The starting design is an 80-residue minibinder that lays two helices against a largely helical surface of its target, an importin N-terminal domain-containing protein from jawed vertebrates.

Target: MPAIMTMLADHAARQLLDFSQKLDINLLDNVVNCLYHGEGAQQRMAQEVLTHLKEHPDAWTRVDTILEFSQNMNTKYYGLQILENVIKTRWKILPRNQCEVVKHRKQSM

Starting design: QSRRRVRFLIRKMVRAVRKVVDLLEEEEEKADEEDEELFREFVDKIERVIMFVRKIMEEEGFLEGVEEMEELERRLRRLQ

Structure prediction before any mutation:
């Protein structure tokens, strides 16, 4: 059983993290369902896949598709967490590749 | 049960969109020419996100959230 779960996690990760292909909404909904309704190992697999997806630098490009086509409100909310995460990590708290330090507190009014 | 969960999720969605718009407003003030194209792509994406979140809220009868989303859309349009 562990080897089968590892193979399924690899399949979901490859499909969901391959941004050269169209997003498989049904697979994403299934992974989200595993998080909420699965058993221990299934839940941990779902959490790992979804964490890797949320950390992917291009994940934000798919959020409108998730909101439009997903049949699962939890998945739609997960899509919004992608947006929040990418903005927090790229735009506000990250150095801008070089010369500019991200300002922690705005001084312009 | 499921209506209460849906309304809870909708409130979290509105909070997430609000935070995104807040962050984009702050970044507009700091954006240089290198970032402008990416910033515009984010703004366009968030416009579509707001549209879909508003549709979800209207379908579920979440009227308080609809007004807030309209305000967030107006704030976003000021960035364009």
């Amino acid at each position: 059983m562990p080897a089968i779960m590892t193979m399924l996690a690899d399949h979901a990760a490859r499909q969901l993290l391959d941004f050269s292909q169209k997003l498989d909404i049904n697979l994403l909904d299934n992974v989200v369902n595993c998080l909420y309704h699965g058993e221990g190992a299934q839940q941990r697999m779902a959490q790992e896949v979804l964490t890797h997806l949320k950390e992917h630098p291009d994940a934000w490009t798919r959020v409108d598709t998730i909101l439009e086509f997903s049949q699962n409100m939890n998945t739609k909310y997960y899509g919004l967490q992608i947006l929040e995460n990418v903005i927090k990590t790229r735009w506000k708290i990250l150095p801008r590749n070089q010369c500019e330090v991200v300002k922690h507190r705005k001084q312009s009014m | 049960q499921s209506r209460r969960r849906v309304r809870f999720l909708i409130r979290k969605m509105v909070r997430a969109v609000r935070k995104v718009v807040d962050l984009l407003e702050e970044e507009e003030e700091k954006a240089d020419e290198e970032d402008e194209e990416l910033f515009r792509e984010f703004v366009d994406k968030i416009e579509r996100v707001i549209m879909f979140v508003r549709k979800i809220m209207e379908e579920e009868g979440f009227l308080e959230g609809v007004e807030e989303m309209e305000e967030l859309e107006r704030r976003l349009r000021r960035l364009q």

The binder's first helix runs past the target's M73, Y77, L80, I87 and W91, while its second meets W60, L67 and L83. Salt bridges accompany this nonpolar surface, including binder K19 to target E84, and binder K45 and R48 to target D64. All structures and binding outcomes here are computed predictions, with no assay behind them.

## Design 1: F42Y/V49F/F52L

These changes lie in the binder's second helix, where F42 touches the target's W60, V86, I87 and W91, V49 meets L67 and L83, and F52 covers D64, L67 and E68. The predicted hold on the target is much looser. The binder shifts, Y42 keeps only W91, and binder K45 loses its hydrogen bond to target T61. The larger F49 may wedge the helices apart, though no change is tested alone. The starting design remains the current lead.

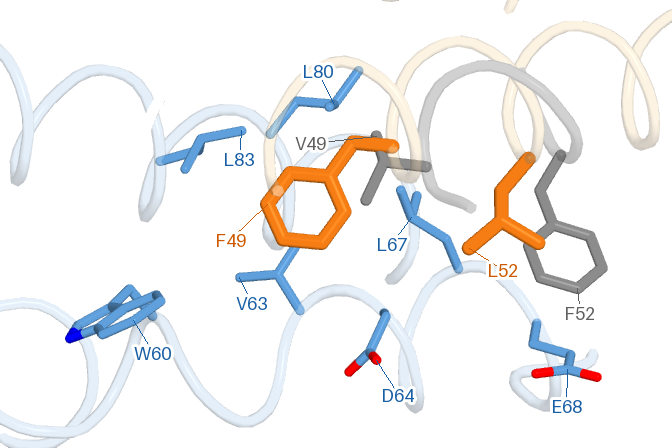
V49F and F52L near target D64, L67 and L83, with old side chains gray, new ones orange and target residues blue. In every panel, a dashed line is a polar contact in that particular model; only those that persist from model to model count as bonds in the text.

## Design 2: A16L/L38F

Binder A16 only grazes the target's L80 and E84, and L38 rests against W91. This variant is expected to bind more strongly than the current lead. L16 reaches target Y77, L80 and Q81, while F38 spans W60, R90 and W91. Both larger side chains plausibly cover underused surface, so the credit cannot be divided. Both changes are carried forward.

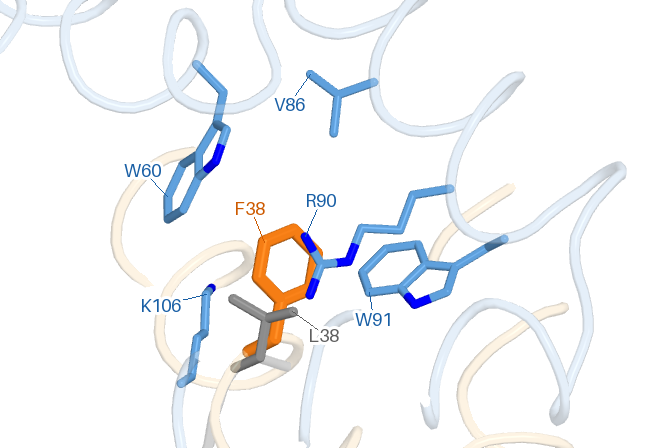
L38F beside target W60, R90 and W91.

## Design 3: K19R/E27L/F52L

Binder K19 pairs with the target's E84 but lies near the like-charged K88. E27 touches target W91, and F52 covers D64, L67 and E68. The variant shows better predicted binding. R19 keeps the salt bridge without the close approach to K88, L27 offers W91 a nonpolar partner, and L52 retains its neighbors. Reduced repulsion and a better match to tryptophan may both help. This becomes the current lead.

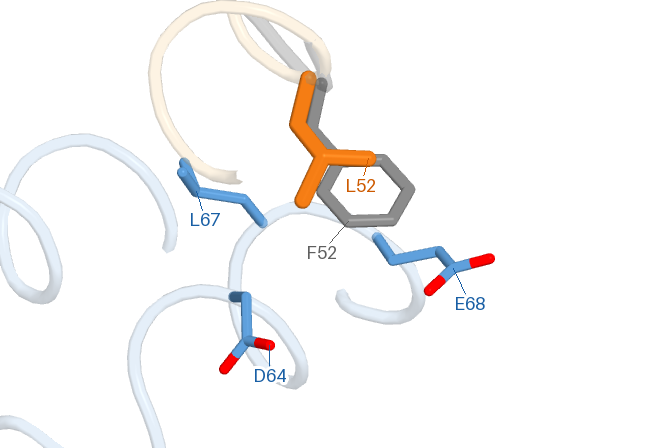
F52L beside target D64, L67 and E68.

## Design 4: V20M/L23Y/L27F

In the binder's first helix, V20 contacts the target's L83, E84 and I87, L23 meets I87, K88 and I93, and L27 touches W91. In the model, enlarging all three appears neutral for binding. M20 and F27 keep the same partners, while Y23 loses I93. Extra bulk seems to add little to a patch already covered, and the lead is unchanged.

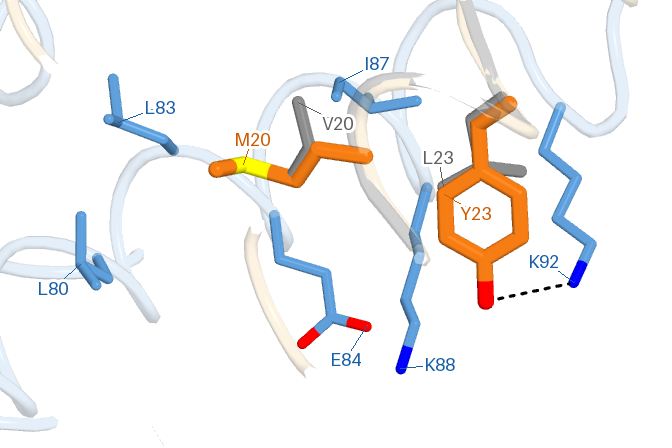
L23Y and V20M near target L83, E84, I87 and K88, with the old binder laid onto the new pose.

## Design 5: K45N/V49W/L52K

Binder K45 touches the target's W60, hydrogen-bonds to the T61 backbone and forms a salt bridge with D64. V49 meets target L67 and L83, and L52 covers D64, L67 and E68. Compared with the current lead, these changes are predicted to reduce affinity sharply. N45 disengages and the binder shifts, although W49 hydrogen-bonds to D64 and K52 pairs with D64 and E68. As in design 1, an aromatic residue at 49 accompanies displacement, suggesting limited room.

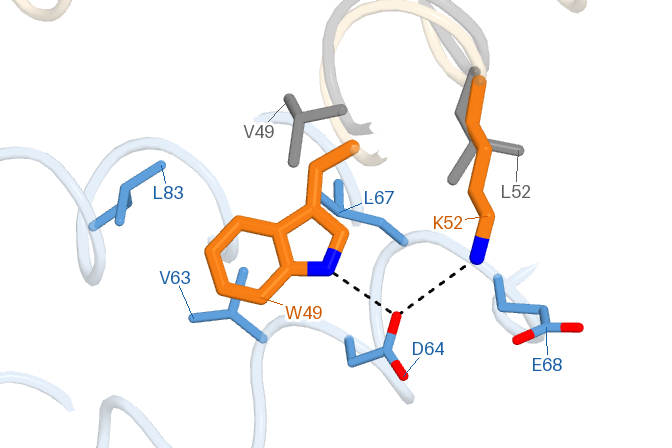
V49W and L52K near target D64, L67, E68 and L83, with the old binder laid onto the new pose.

## Design 6: M13L/I56L

Binder M13 lies across the target's M73, K76, Y77 and L80, and I56 shares M73 and K76. The predicted binding outlook is negative. L13 loses M73 and L56 loses K76. Reshaping both side chains at once may loosen their shared patch, so neither change is kept.

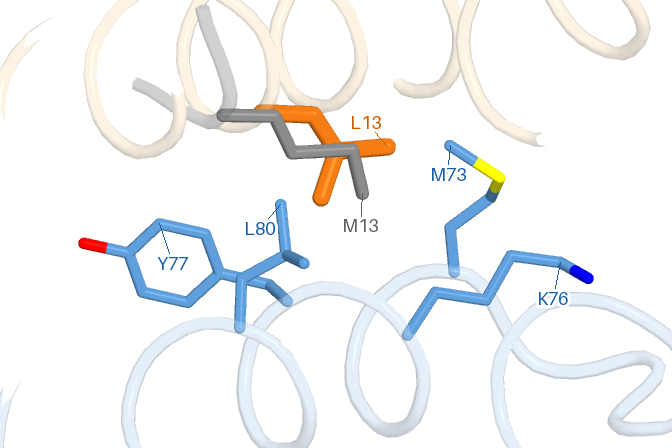
M13L among target M73, K76, Y77 and L80.

## Design 7: M13L/E26A/K45V

M13L returns at the target's M73–L80 patch, joined by changes to binder E26, which brushes target I93, and K45, the partner of T61 and D64. The modelled hold on the target is far looser. L13 keeps all of methionine's partners, A26 has none, and V45 retains only W60. Placing a nonpolar side chain beside the charged D64 is a plausible cost, though it is not isolated.

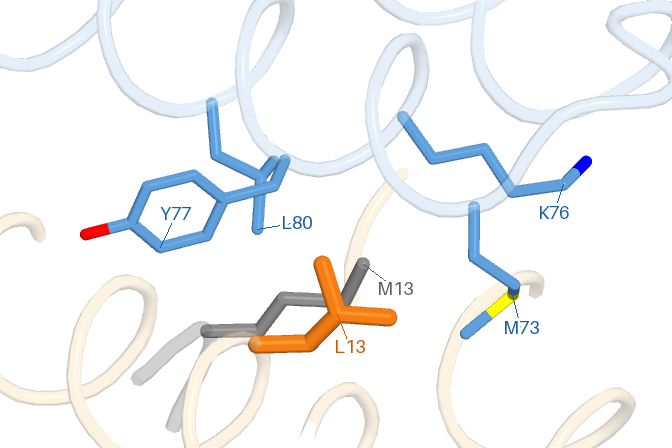
M13L against target M73, K76, Y77 and L80.

## Design 8: L9Q/R54K

Binder L9 touches the target's M73, N74 and Y77, whereas R54 makes no lasting contact. Binding is expected to be on par with the current lead. Q9 gives up Y77 but hydrogen-bonds to N74, which binder R5 releases, and K54 stays clear of the target. Position 9 apparently accepts a neutral polar group, but the lead stands.

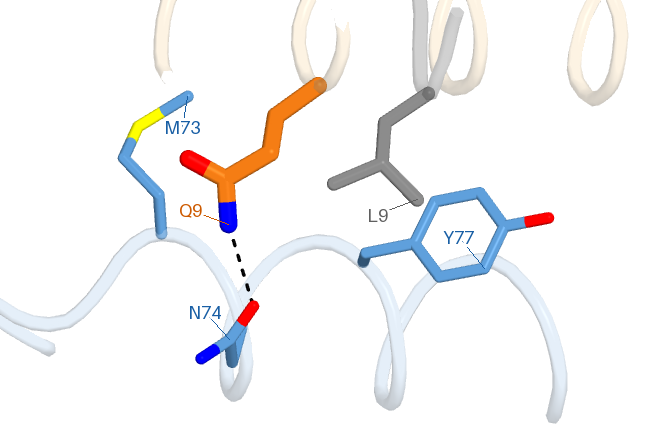
L9Q near target M73, N74 and Y77.

## Design 9: I56L/E70D

Binder I56 rests against the target's M73 and K76, while E70 lies off the interface in the third helix. The variant shows essentially unchanged predicted binding. L56 keeps both partners this time, and D70 gains none. Leucine therefore seems tolerable at 56 while methionine remains at 13.

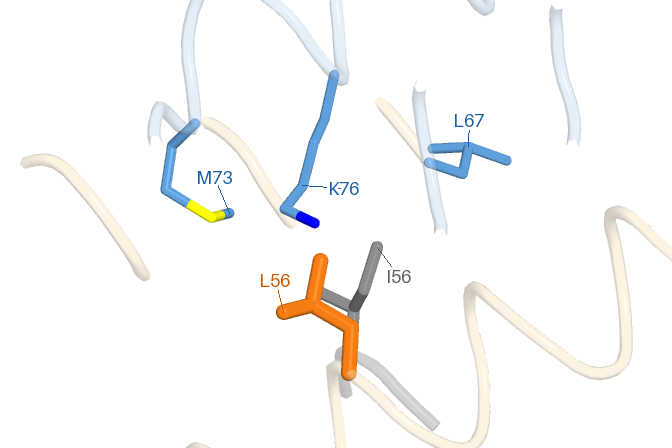
I56L near target L67, M73 and K76.

## Design 10: L9Q/M13L

Binder L9 and M13 share the target's M73 and Y77, with L9 also reaching N74 and M13 reaching K76 and L80. The pair appears neutral in the binding prediction. Q9 again hydrogen-bonds to N74, and L13 preserves methionine's contacts. M13L is thus not always costly, which suggests that the accompanying changes matter in designs 6 and 7.

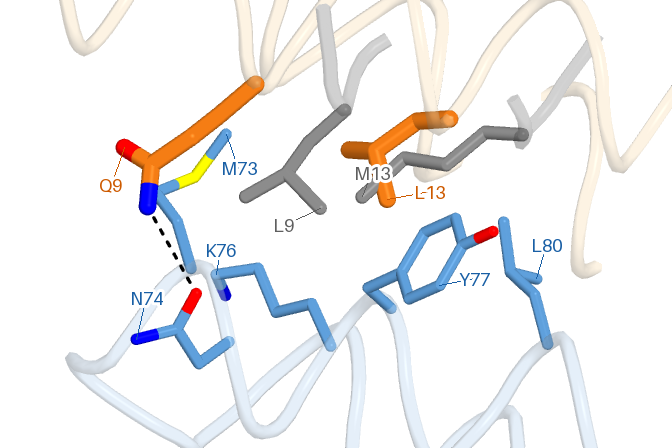
M13L and L9Q beside target M73, N74, Y77 and L80.

## Design 11: R5M/F38Y

Binder R5 hydrogen-bonds to the target's N74, and F38 sits against W60, R90 and W91. These changes are predicted to preserve affinity. M5 leaves the interface, while Y38 keeps the ring's contacts and adds a hydrogen bond to W60. The gain and loss may cancel, or both bonds may contribute little. The lead is retained.

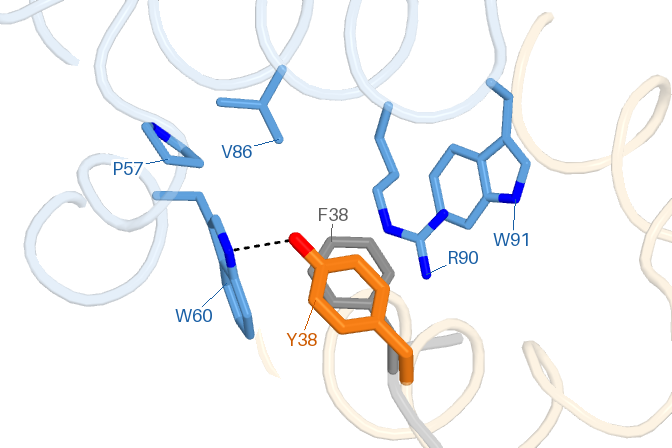
F38Y beside target W60, R90 and W91.

## Design 12: L27V/F38Q/K45N

Binder L27 and F38 both touch the target's W91, with F38 also meeting W60 and R90, while K45 links to T61 and D64. The computed binding outlook is neutral. V27 reaches W91 and I93, Q38 hydrogen-bonds to R90, and N45 touches only W60. Neither the ring at 38 nor the salt bridge from 45 appears indispensable, which points toward V49W or L52K as the difficulty in design 5.

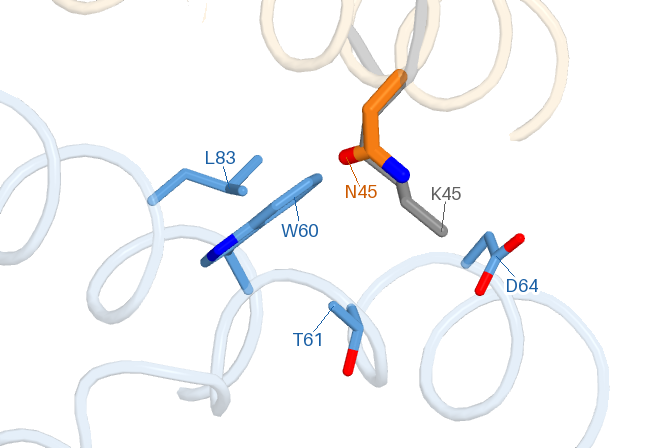
K45N near target W60, T61 and D64.

## Design 13: V20I/F42L/V49S

These binder positions surround the target's L83, with V20 also touching E84 and I87, F42 touching W60 and I87, and V49 touching L67. The predicted hold is neither tighter nor looser. I20 trades I87 for L80, L42 meets W60 and V86, and S49 only skims the surface. Position 49 seems to tolerate shrinking much better than enlargement.

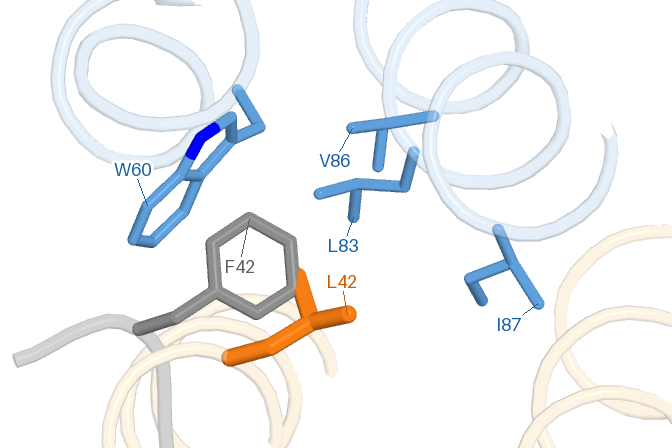
F42L near target W60, L83, V86 and I87.

## Design 14: L9E/F38Y/K45V

Binder L9 meets the target's M73, N74 and Y77, F38 meets W60, R90 and W91, and K45 engages W60, T61 and D64. This variant is expected to bind more weakly than the current lead. E9 keeps only M73, Y38 loses R90, and V45 keeps only W60. Asparagine at 45 loses the same contacts without a net penalty in design 12, so valine's nonpolar, branched side chain or the new charge at 9 may be responsible.

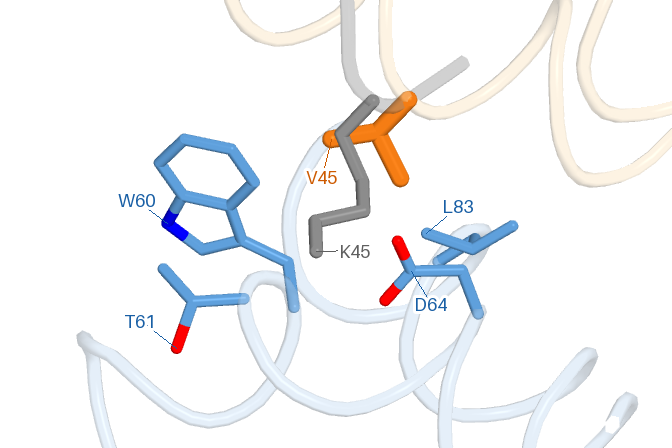
K45V near target W60, T61 and D64.

## Design 15: L16F/L23F

Binder L16 contacts the target's Y77, L80 and Q81, and L23 contacts I87, K88 and I93. The variant shows about the same modelled binding. F16 now meets L80, L83 and E84, F23 meets I87 and W91, and binder V20 loses L83 and E84. The rings appear to redistribute contacts without improving the fit, and the lead stays.

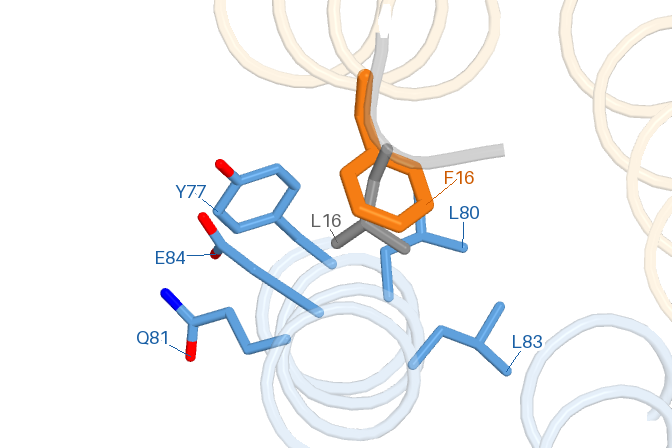
L16F near target Y77, L80, L83 and E84.

## Design 16: M13N/K45A/L72F

Binder M13 spans the target's M73, K76, Y77 and L80, K45 bonds to T61 and D64, and L72 is away from the interface. In the model, the combination appears to compromise binding severely. N13 loses M73 and K76, A45 touches only W60, and F72 remains unengaged. A short polar residue probably suits the largely nonpolar patch at 13 poorly, and alanine at 45 may add to the cost.

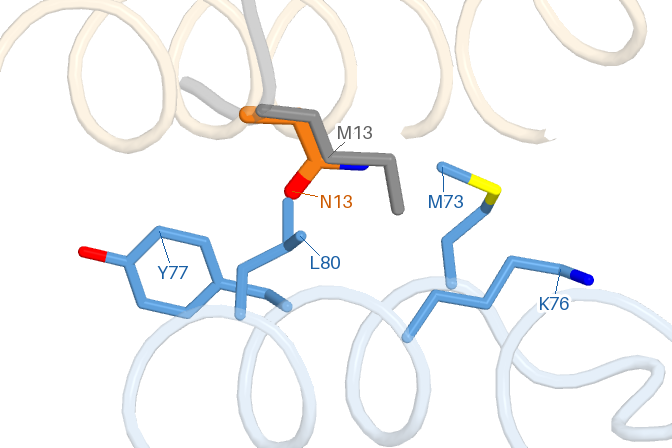
M13N among target M73, K76, Y77 and L80.

## Design 17: F42L/K45N/I56L

Binder F42 touches the target's W60, L83 and I87, K45 engages W60, T61 and D64, and I56 meets M73 and K76. Compared with the current lead, this set is predicted to preserve affinity. L42 keeps W60 and I87, N45 keeps W60, and L56 keeps both partners. Binder V49 gains target V63 and D64, perhaps offsetting the losses. None of the changes is adopted.

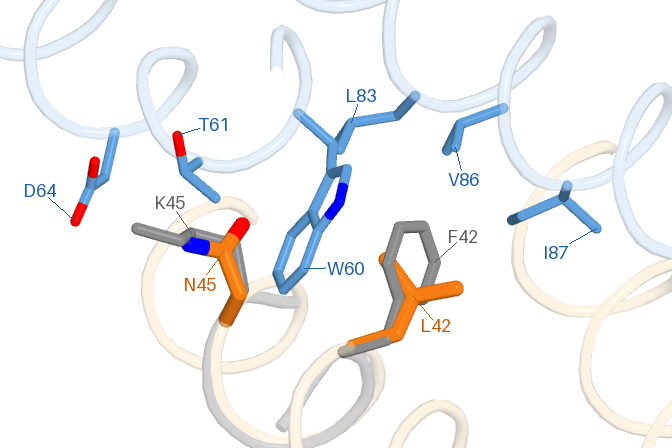
K45N and F42L near target W60, D64, L83 and I87.

## What the target favors

The best design is design 3, which carries A16L/K19R/E27L/L38F/F52L. It has a confidently modelled interface and is predicted to bind far better than the start.

Final design: QSRRRVRFLIRKMVRLVRRVVDLLEELEEKADEEDEEFFREFVDKIERVIMLVRKIMEEEGFLEGVEEMEELERRLRRLQ

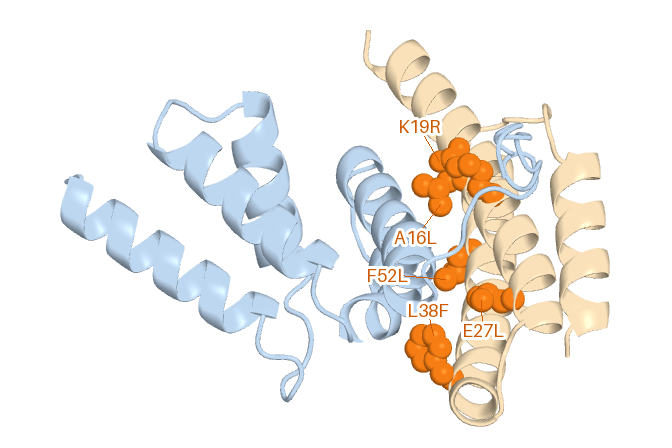
The final complex, with the target pale blue, the binder pale orange and side chains that differ from the start as orange spheres.

The predictions favor a continuous nonpolar face on the binder's first helix: methionine at 13 and leucine at 16 over the target's Y77 and L80, and aliphatic residues at 20, 23 and 27 along I87 and W91. Further bulk at 16, 20, 23 or 27 brings no predicted gain. Arginine at binder position 19 suits target E84.

On the second helix, they favor phenylalanine at 38 beside the target's W60 and W91, although tyrosine and glutamine can be tolerated. Phenylalanine or leucine fits at 42, a small residue at 49, and leucine at 52 against target L67. Position 45 fares best when polar, with lysine reaching target D64 or asparagine as a substitute.

The predictions most consistently disfavor aromatic residues at binder position 49 and valine or alanine at 45. Asparagine at 13, glutamate at 9 and the M13L/I56L pairing also warrant caution. Each of these was tested in combination, so the share owed to any single change remains an inference.